The target is the human protein Hikeshi (HIKESHI): MFGCLVAGRLVQTAAQQVAEDKFVFDLPDYESINHVVVFMLGTIPFPEGMGGSVYFSYPDSNGMPVWQLLGFVTNGKPSAIFKISGLKSGEGSQHPFGAMNIVRTPSVAQIGISVELLDSMAQQTPVGNAAVSSVDSFTQFTQKMLDNFYNFASSFAVSQAQMTPSPSEMFIPANVVLKWYENFQRRLAQNPLFW

The starting design is a helical minibinder of 97 residues: RDREELIVLAMSAAFTLRKALDMARKGNTERAKYLIEKAIEFLRRIEKLATTPEEEEIVEQAIEAAQEALQLLEQGKPDEVEEILQEAIRLLKELWQ

The predicted pose of the binder on its target:
Amino acid sequence: MFGCLVAGRLVQTAAQQVAEDKFVFDLPDYESINHVVVFMLGTIPFPEGMGGSVYFSYPDSNGMPVWQLLGFVTNGKPSAIFKISGLKSGEGSQHPFGAMNIVRTPSVAQIGISVELLDSMAQQTPVGNAAVSSVDSFTQFTQKMLDNFYNFASSFAVSQAQMTPSPSEMFIPANVVLKWYENFQRRLAQNPLFW
Amino acid sequence: RDREELIVLAMSAAFTLRKALDMARKGNTERAKYLIEKAIEFLRRIEKLATTPEEEEIVEQAIEAAQEALQLLEQGKPDEVEEILQEAIRLLKELWQ
């Protein structure tokens, strides 16, 4: 149902389901993490009138979990970027996870996702120093990903003179990658939510 | 037939019933009844997709449980719905496991 991504790490797609409506990702070595991306895999939408409240949990000096509300994901906004670098000493928030989430390792934090009624979520207030995904933040992240993809794919371009005569091999002309990149940038600038 | 659609509907029904149970525990009977009615809508769609006797029996029992819970809430008996809704949720989990 959900994915969790930290830059430079493998994406997590196998959340621990701790209840029918509650999911958890472990974040080892969380002190080195500045941002976390939470997104829906797209296979299972939220029920009508529901969305996901996203929490960050870290162990306090006694090893007890401190939970903080980062923000939300919904069917209309299925991904969000949260800044967690400033939250590692913050005050706890009201949360629905109870004592189920036992964090015993000082370097492991958690992302919790609770499926909630949309009108209940509207009454919740995320912690003030968490970066909630905005159109501008998502656009900048996507632009950086597109630049990375273009640079990577372009490094594999071959000239027509270097191509092998094997008819069973398929090649992608480098200009196709550039055309895709330019088209995607234009669409994103016109409508940052076209995706 | 689309197995993925059946699984999505079963999870949607289970999440909705879980939230109805949470609302009943908080004493918000009107919200709990609304959510049970929404869950029944998902269950009716599952009923149309069910192709095996096991699937048909599961969805039939879940609908009966949801209807009984709705009636108990209308009678002012919210403390009697917990086991009924938990059993319905347990049955629905069999559809996607």

The site on Hikeshi is built mostly from loops and strands. It offers nonpolar side chains, among them Met1, Phe23, Met40, Met50, Val115 and the loop from Ile44 to Pro47, along with acidic ones such as Glu20, Asp21, Glu48 and Asp119. Nothing here is measured: the structures and outcomes are all computed predictions.

## Positions 15 and 19

Is this binder improved by F15M and K19R, both in helix 1? It appears not; predicted binding worsens.

One mutation trades an aromatic ring for a flexible chain, and the other keeps a positive charge while changing its shape. Neither design can be placed reliably on the target, so contacts cannot explain the result. The starting design remains the incumbent, the best so far.

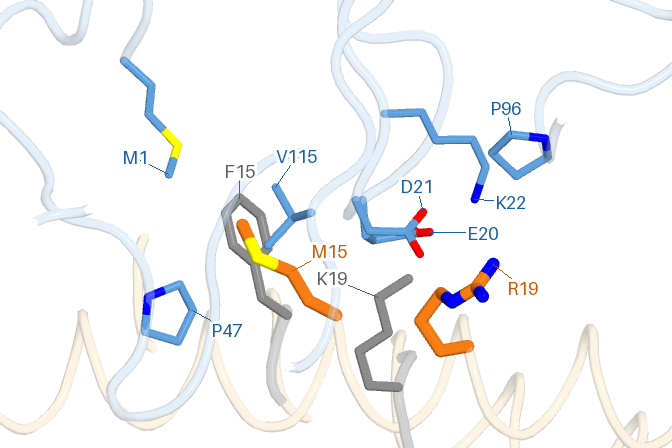
F15M and K19R, with old side chains in gray, new ones in orange, and target residues including Glu20, Asp21, Pro47 and Val115 in blue. Each close-up shows one of several predicted models, with close polar atoms joined by dashes; the description keeps to bonds found in a majority of the models.

## Alanine at 15

Does the F15A variant represent an improvement in binding to the target? No; predicted binding is neither better nor worse.

Cutting the binder's Phe15 down to a methyl group leaves the pose uncertain. The ring seems to contribute little, but removing it does not help, and the incumbent stays.

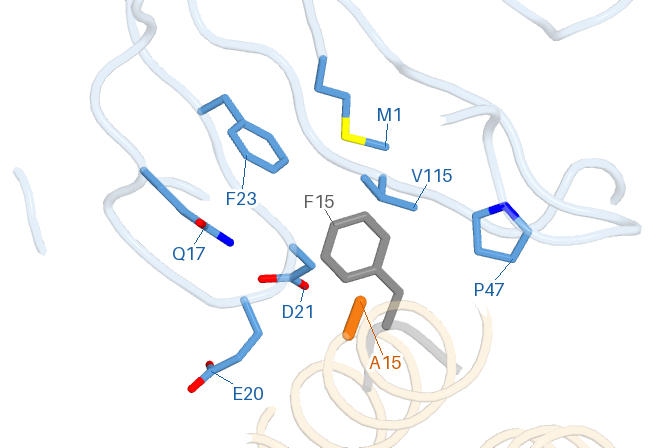
F15A, shown with target residues including Glu20, Phe23, Pro47 and Val115.

## Positions 1 and 15

Would the variant with R1S and F15I be preferred over the incumbent? Yes, it is predicted to bind better.

The binder now takes a definite pose, with its Ile15 resting against the target's Pro47 and Val115. A branched hydrocarbon plausibly fits these nonpolar neighbors better than a bulky ring or a small methyl. Ser1, at the binder's tip, makes no lasting contact, which points to Ile15, although the two mutations are not tested apart. Both are carried forward.

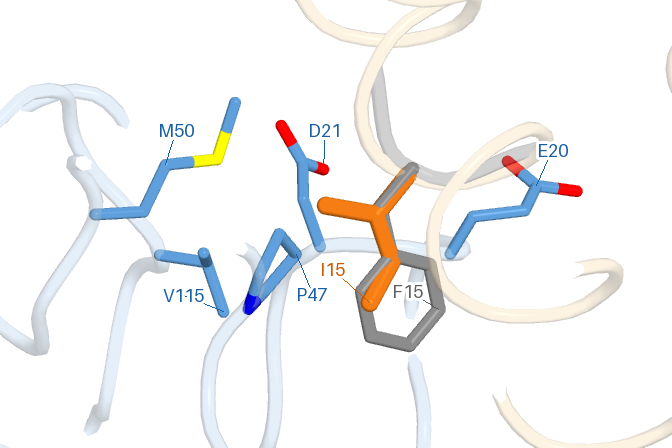
F15I, with the old binder laid onto the new pose, beside target residues including Pro47, Met50 and Val115.

## Positions 11, 18 and 42

Is the binder improved by M11I and R18Y in helix 1, together with F42W in helix 2? It appears not; modelled binding weakens.

In the incumbent, Met11 lies against the target's Ile44 and Phe42 against its Pro47, while Arg18 meets its Glu20 and Asp21, forming a salt bridge with the former. The variant sits differently: Ile11 meets the target's Met145, Tyr18 its Ser137, Phe138, Phe141 and Trp195, and Trp42 its Gly8, Arg9 and Leu10. Losing a positive charge opposite two acids may help dislodge the binder, but no single mutation can be blamed. None is kept.

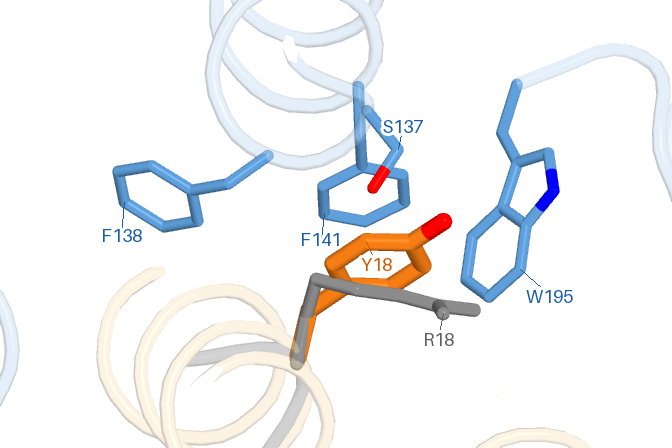
R18Y, with the old binder laid onto the new pose, beside the target's Ser137, Phe138, Phe141 and Trp195.

## Positions 12, 15 and 42

Does the variant with S12W, I15N and F42N represent an improvement? No, the prediction is a large regression.

All three of the incumbent's residues touch the target's Pro47, and Ile15 also reaches the target's Val115. The variant has no dependable placement. Two polar asparagines are probably poor partners for this nonpolar surface, though their effect cannot be separated here from the tryptophan's. The incumbent stands.

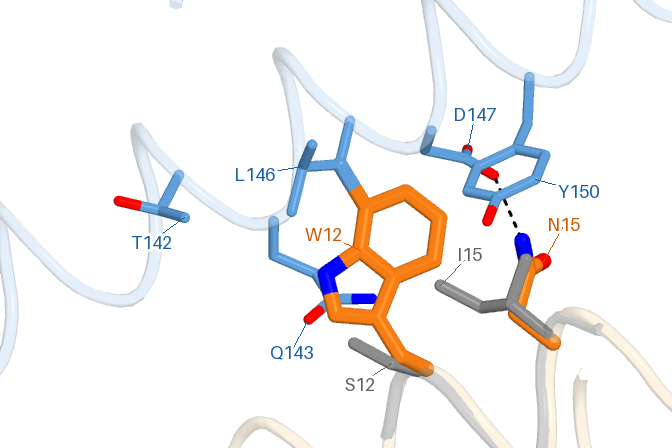
S12W and I15N, with the old binder laid onto the new pose, beside target residues including Thr142, Leu146 and Tyr150.

## Positions 14, 18 and 93

Would the variant with A14K, R18K and K93R be preferred for engaging the target? No, the incumbent is predicted to bind far better.

All three positions face the target's Glu20. The binder's Ala14 grazes it, while Arg18 and Lys93, the latter from helix 4, form salt bridges with it. More positive charge might seem welcome, yet the pose becomes uncertain. Perhaps a long lysine crowds position 14, or the bridges depend on each side chain's reach and shape. All three mutations are dropped.

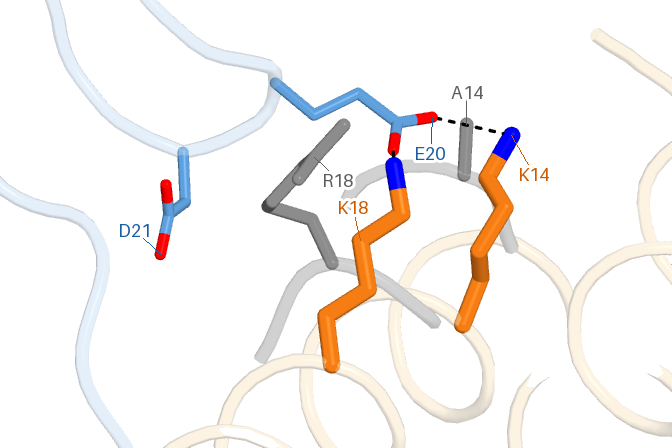
R18K and A14K, shown with the target's Glu20 and Asp21.

## Positions 12, 16 and 42

Is the binder improved by S12W, T16L and F42Y? It appears so, and the predicted gain is large.

The binder's Ser12 touches only the target's Pro47. Trp12 spreads across the target's Met1, Met40, Pro45, Phe46, Pro47 and Val115, and hydrogen-bonds to the Pro45 backbone. Tryptophan suits such a place, having both a broad nonpolar face and a ring NH to donate. Leu16 keeps the threonine's contact with the target's Met50 and adds Pro47, while Tyr42 stays against that same proline.

The pose shifts as well. The binder's Glu5, Val8 and Leu9 gather on the target's Ile44 as Met11 leaves it, Val8 gives up the target's Pro45, and Ile15 gives up its Pro47. The contacts suggest a leading role for Trp12, but the gain belongs to the three mutations together, and all are carried forward.

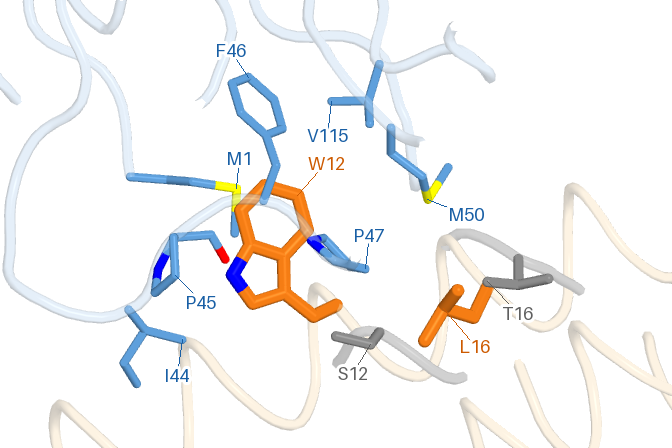
S12W and T16L, shown with target residues including Met1, Pro45, Phe46, Pro47, Met50 and Val115.

## Isoleucine at 23

Does the M23I variant represent an improvement in binding? No; it is predicted to bind about as well as the incumbent.

Methionine and isoleucine at this helix 1 position both lean on the target's Leu117, which apparently accepts either nonpolar shape. The binder keeps Met23.

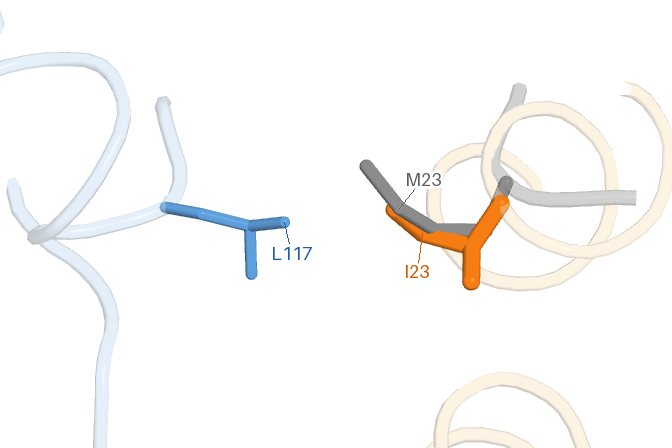
M23I, shown with the target's Leu117.

## Serine at 96

Would the W96S variant be preferred over the incumbent? No; neither is predicted to bind better.

The binder's Trp96, in helix 4, rests on the target's Gln17 and hydrogen-bonds to it, whereas serine holds no regular contact. Elsewhere, the binder's Glu4 and Met11 pick up the target's Met170 and Phe23, respectively, and Ile15 parts from the target's Met50. Either the tryptophan is worth little or these changes offset its loss. The incumbent stays.

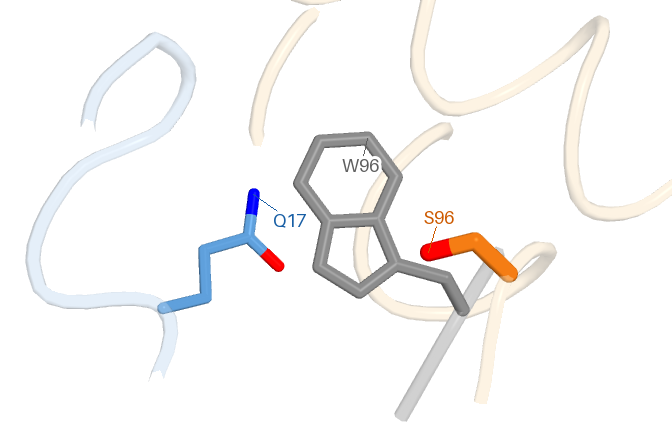
W96S, shown with the target's Gln17.

## Glutamate at 96

Is the binder improved by W96E? It appears not; computed binding worsens.

Glutamate also loses the target's Gln17, but serine does so without penalty, so that is unlikely to be the whole cause. Here the binder's Ile89 and Lys93 stop packing against the target's Glu20, and Trp12 loses the target's Met40, although Met11 again gains its Phe23. Repulsion between the new acid and the target's Glu20 is a reasonable inference. The mutation is set aside.

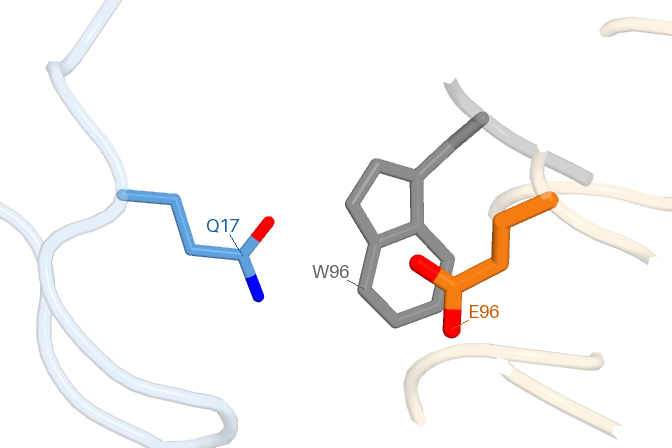
W96E, shown with the target's Gln17.

## Tyrosine at 96

Does the W96Y variant represent an improvement in binding? Yes, a predicted improvement.

Tyr96 only brushes the target's Gln17 and Glu20, without the tryptophan's hydrogen bond. The binder's Met11 gains the target's Phe23 and Ile15 loses the target's Met50, but both changes also occur with serine, so the contacts do not explain the gain. W96Y joins the incumbent.

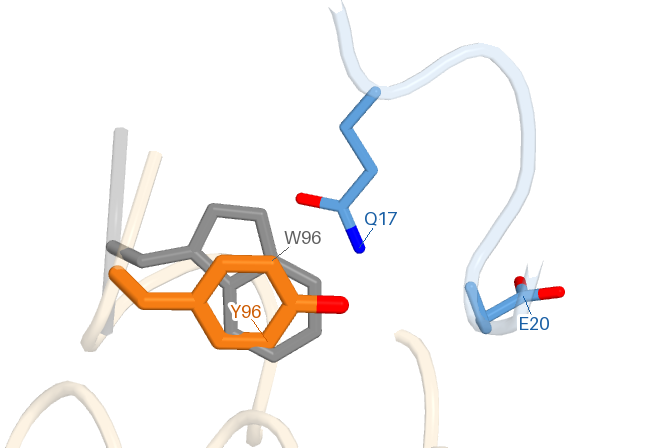
W96Y, shown with the target's Gln17 and Glu20.

## Asparagine at 31

Would the R31N variant be preferred for engaging the target? No; the two are about level in the prediction.

The binder's Arg31, in helix 2, forms a salt bridge with the target's Asp119 that the short, neutral asparagine cannot make. Meanwhile the binder's Arg18 gains packing against the target's Glu20, and Leu16 loses the target's Met50. The bridge seems dispensable, but with no advantage to the change, Arg31 stays.

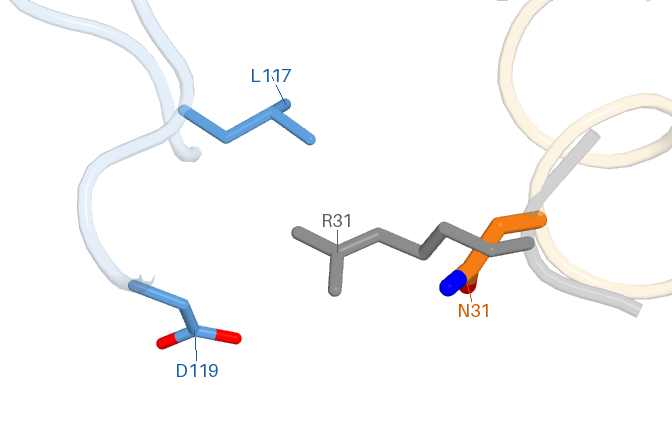
R31N, shown with the target's Leu117 and Asp119.

## Alanine at 12

Is the binder improved by W12A? It appears not; predicted binding weakens.

Of the tryptophan's partners on the target, alanine keeps only Pro47, and the backbone hydrogen bond disappears. The pose shifts, and the binder's Glu5, Val8 and Leu9 leave the target's Ile44. Its Val8, Met11 and Ile15 return to the target's Pro45, Ile44 and Pro47, respectively, as with serine at 12. This single mutation isolates the contribution of Trp12 and suggests that the ring also sets how helix 1 lies. Trp12 is retained.

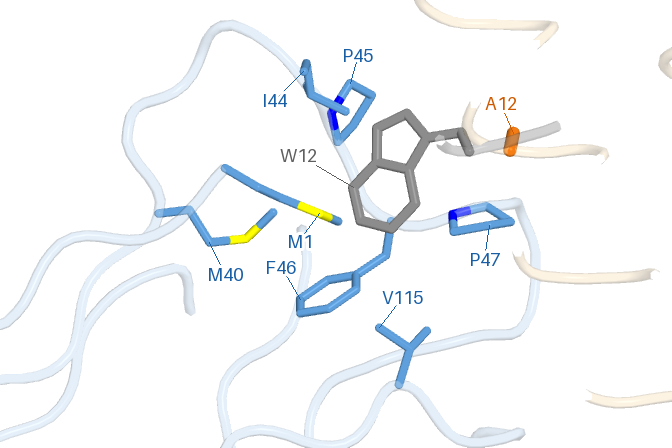
W12A, shown with target residues including Met1, Met40, Pro45, Phe46, Pro47 and Val115.

## Positions 3 and 5

Does the variant with R3K and E5M represent an improvement? No; modelled binding is essentially unchanged.

Early in helix 1, Arg3 skims the target's Ser168, a contact lysine does not maintain. Met5 lies against the target's Ile44 as Glu5 does. The binder's Trp12 adds packing and a backbone hydrogen bond with that isoleucine, Ile15 reaches the target's Met1, and Arg31 loses its salt bridge. The added contacts bring no net benefit, and neither mutation is kept.

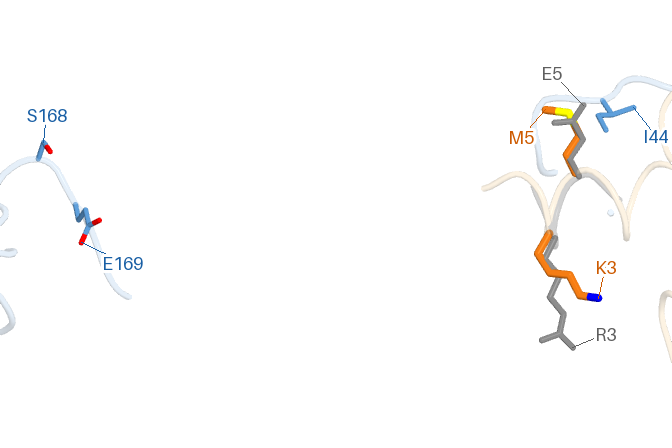
E5M and R3K, shown with the target's Ile44, Ser168 and Glu169.

## What the predictions favor

The best design overall carries R1S, S12W, F15I, T16L, F42Y and W96Y. Its interface is confidently modelled, and it is predicted to bind far better than the start.

Its sequence is: SDREELIVLAMWAAILLRKALDMARKGNTERAKYLIEKAIEYLRRIEKLATTPEEEEIVEQAIEAAQEALQLLEQGKPDEVEEILQEAIRLLKELYQ

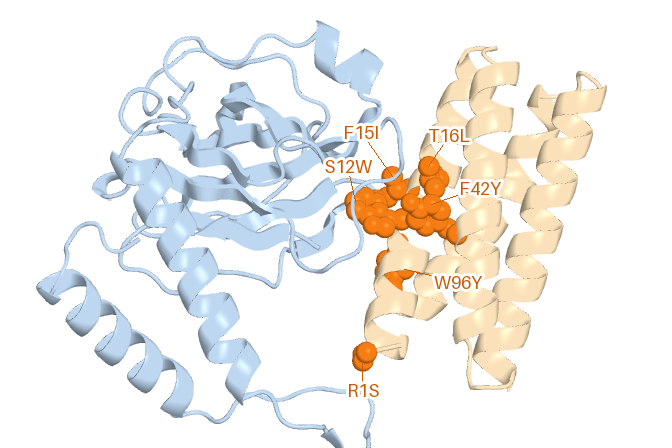
The whole final complex, with the target in pale blue, the binder in pale orange, and side chains that differ from the start as orange spheres.

The predictions favor a nonpolar face on helix 1, laid against the target's Ile44 to Pro47 loop and Val115. The clearest case is tryptophan at binder position 12, with its broad packing and backbone hydrogen bond. Isoleucine at 15, leucine at 16 and tyrosine at 42 in helix 2 accompany it, though each is supported only in combination with other mutations.

Opposite the target's Glu20 and Asp21, the favored binder keeps the basic Arg18, Lys19 and Lys93, and tyrosine is the best of the residues tried at 96. Binder positions 3, 5, 23 and 31 tolerate the changes tested.

The predictions argue against alanine at 12 and glutamate at 96. Less directly, since these changes come in groups, they warn against small polar side chains at 15 and 42, and against removing, swapping or crowding the positive charges around the target's Glu20.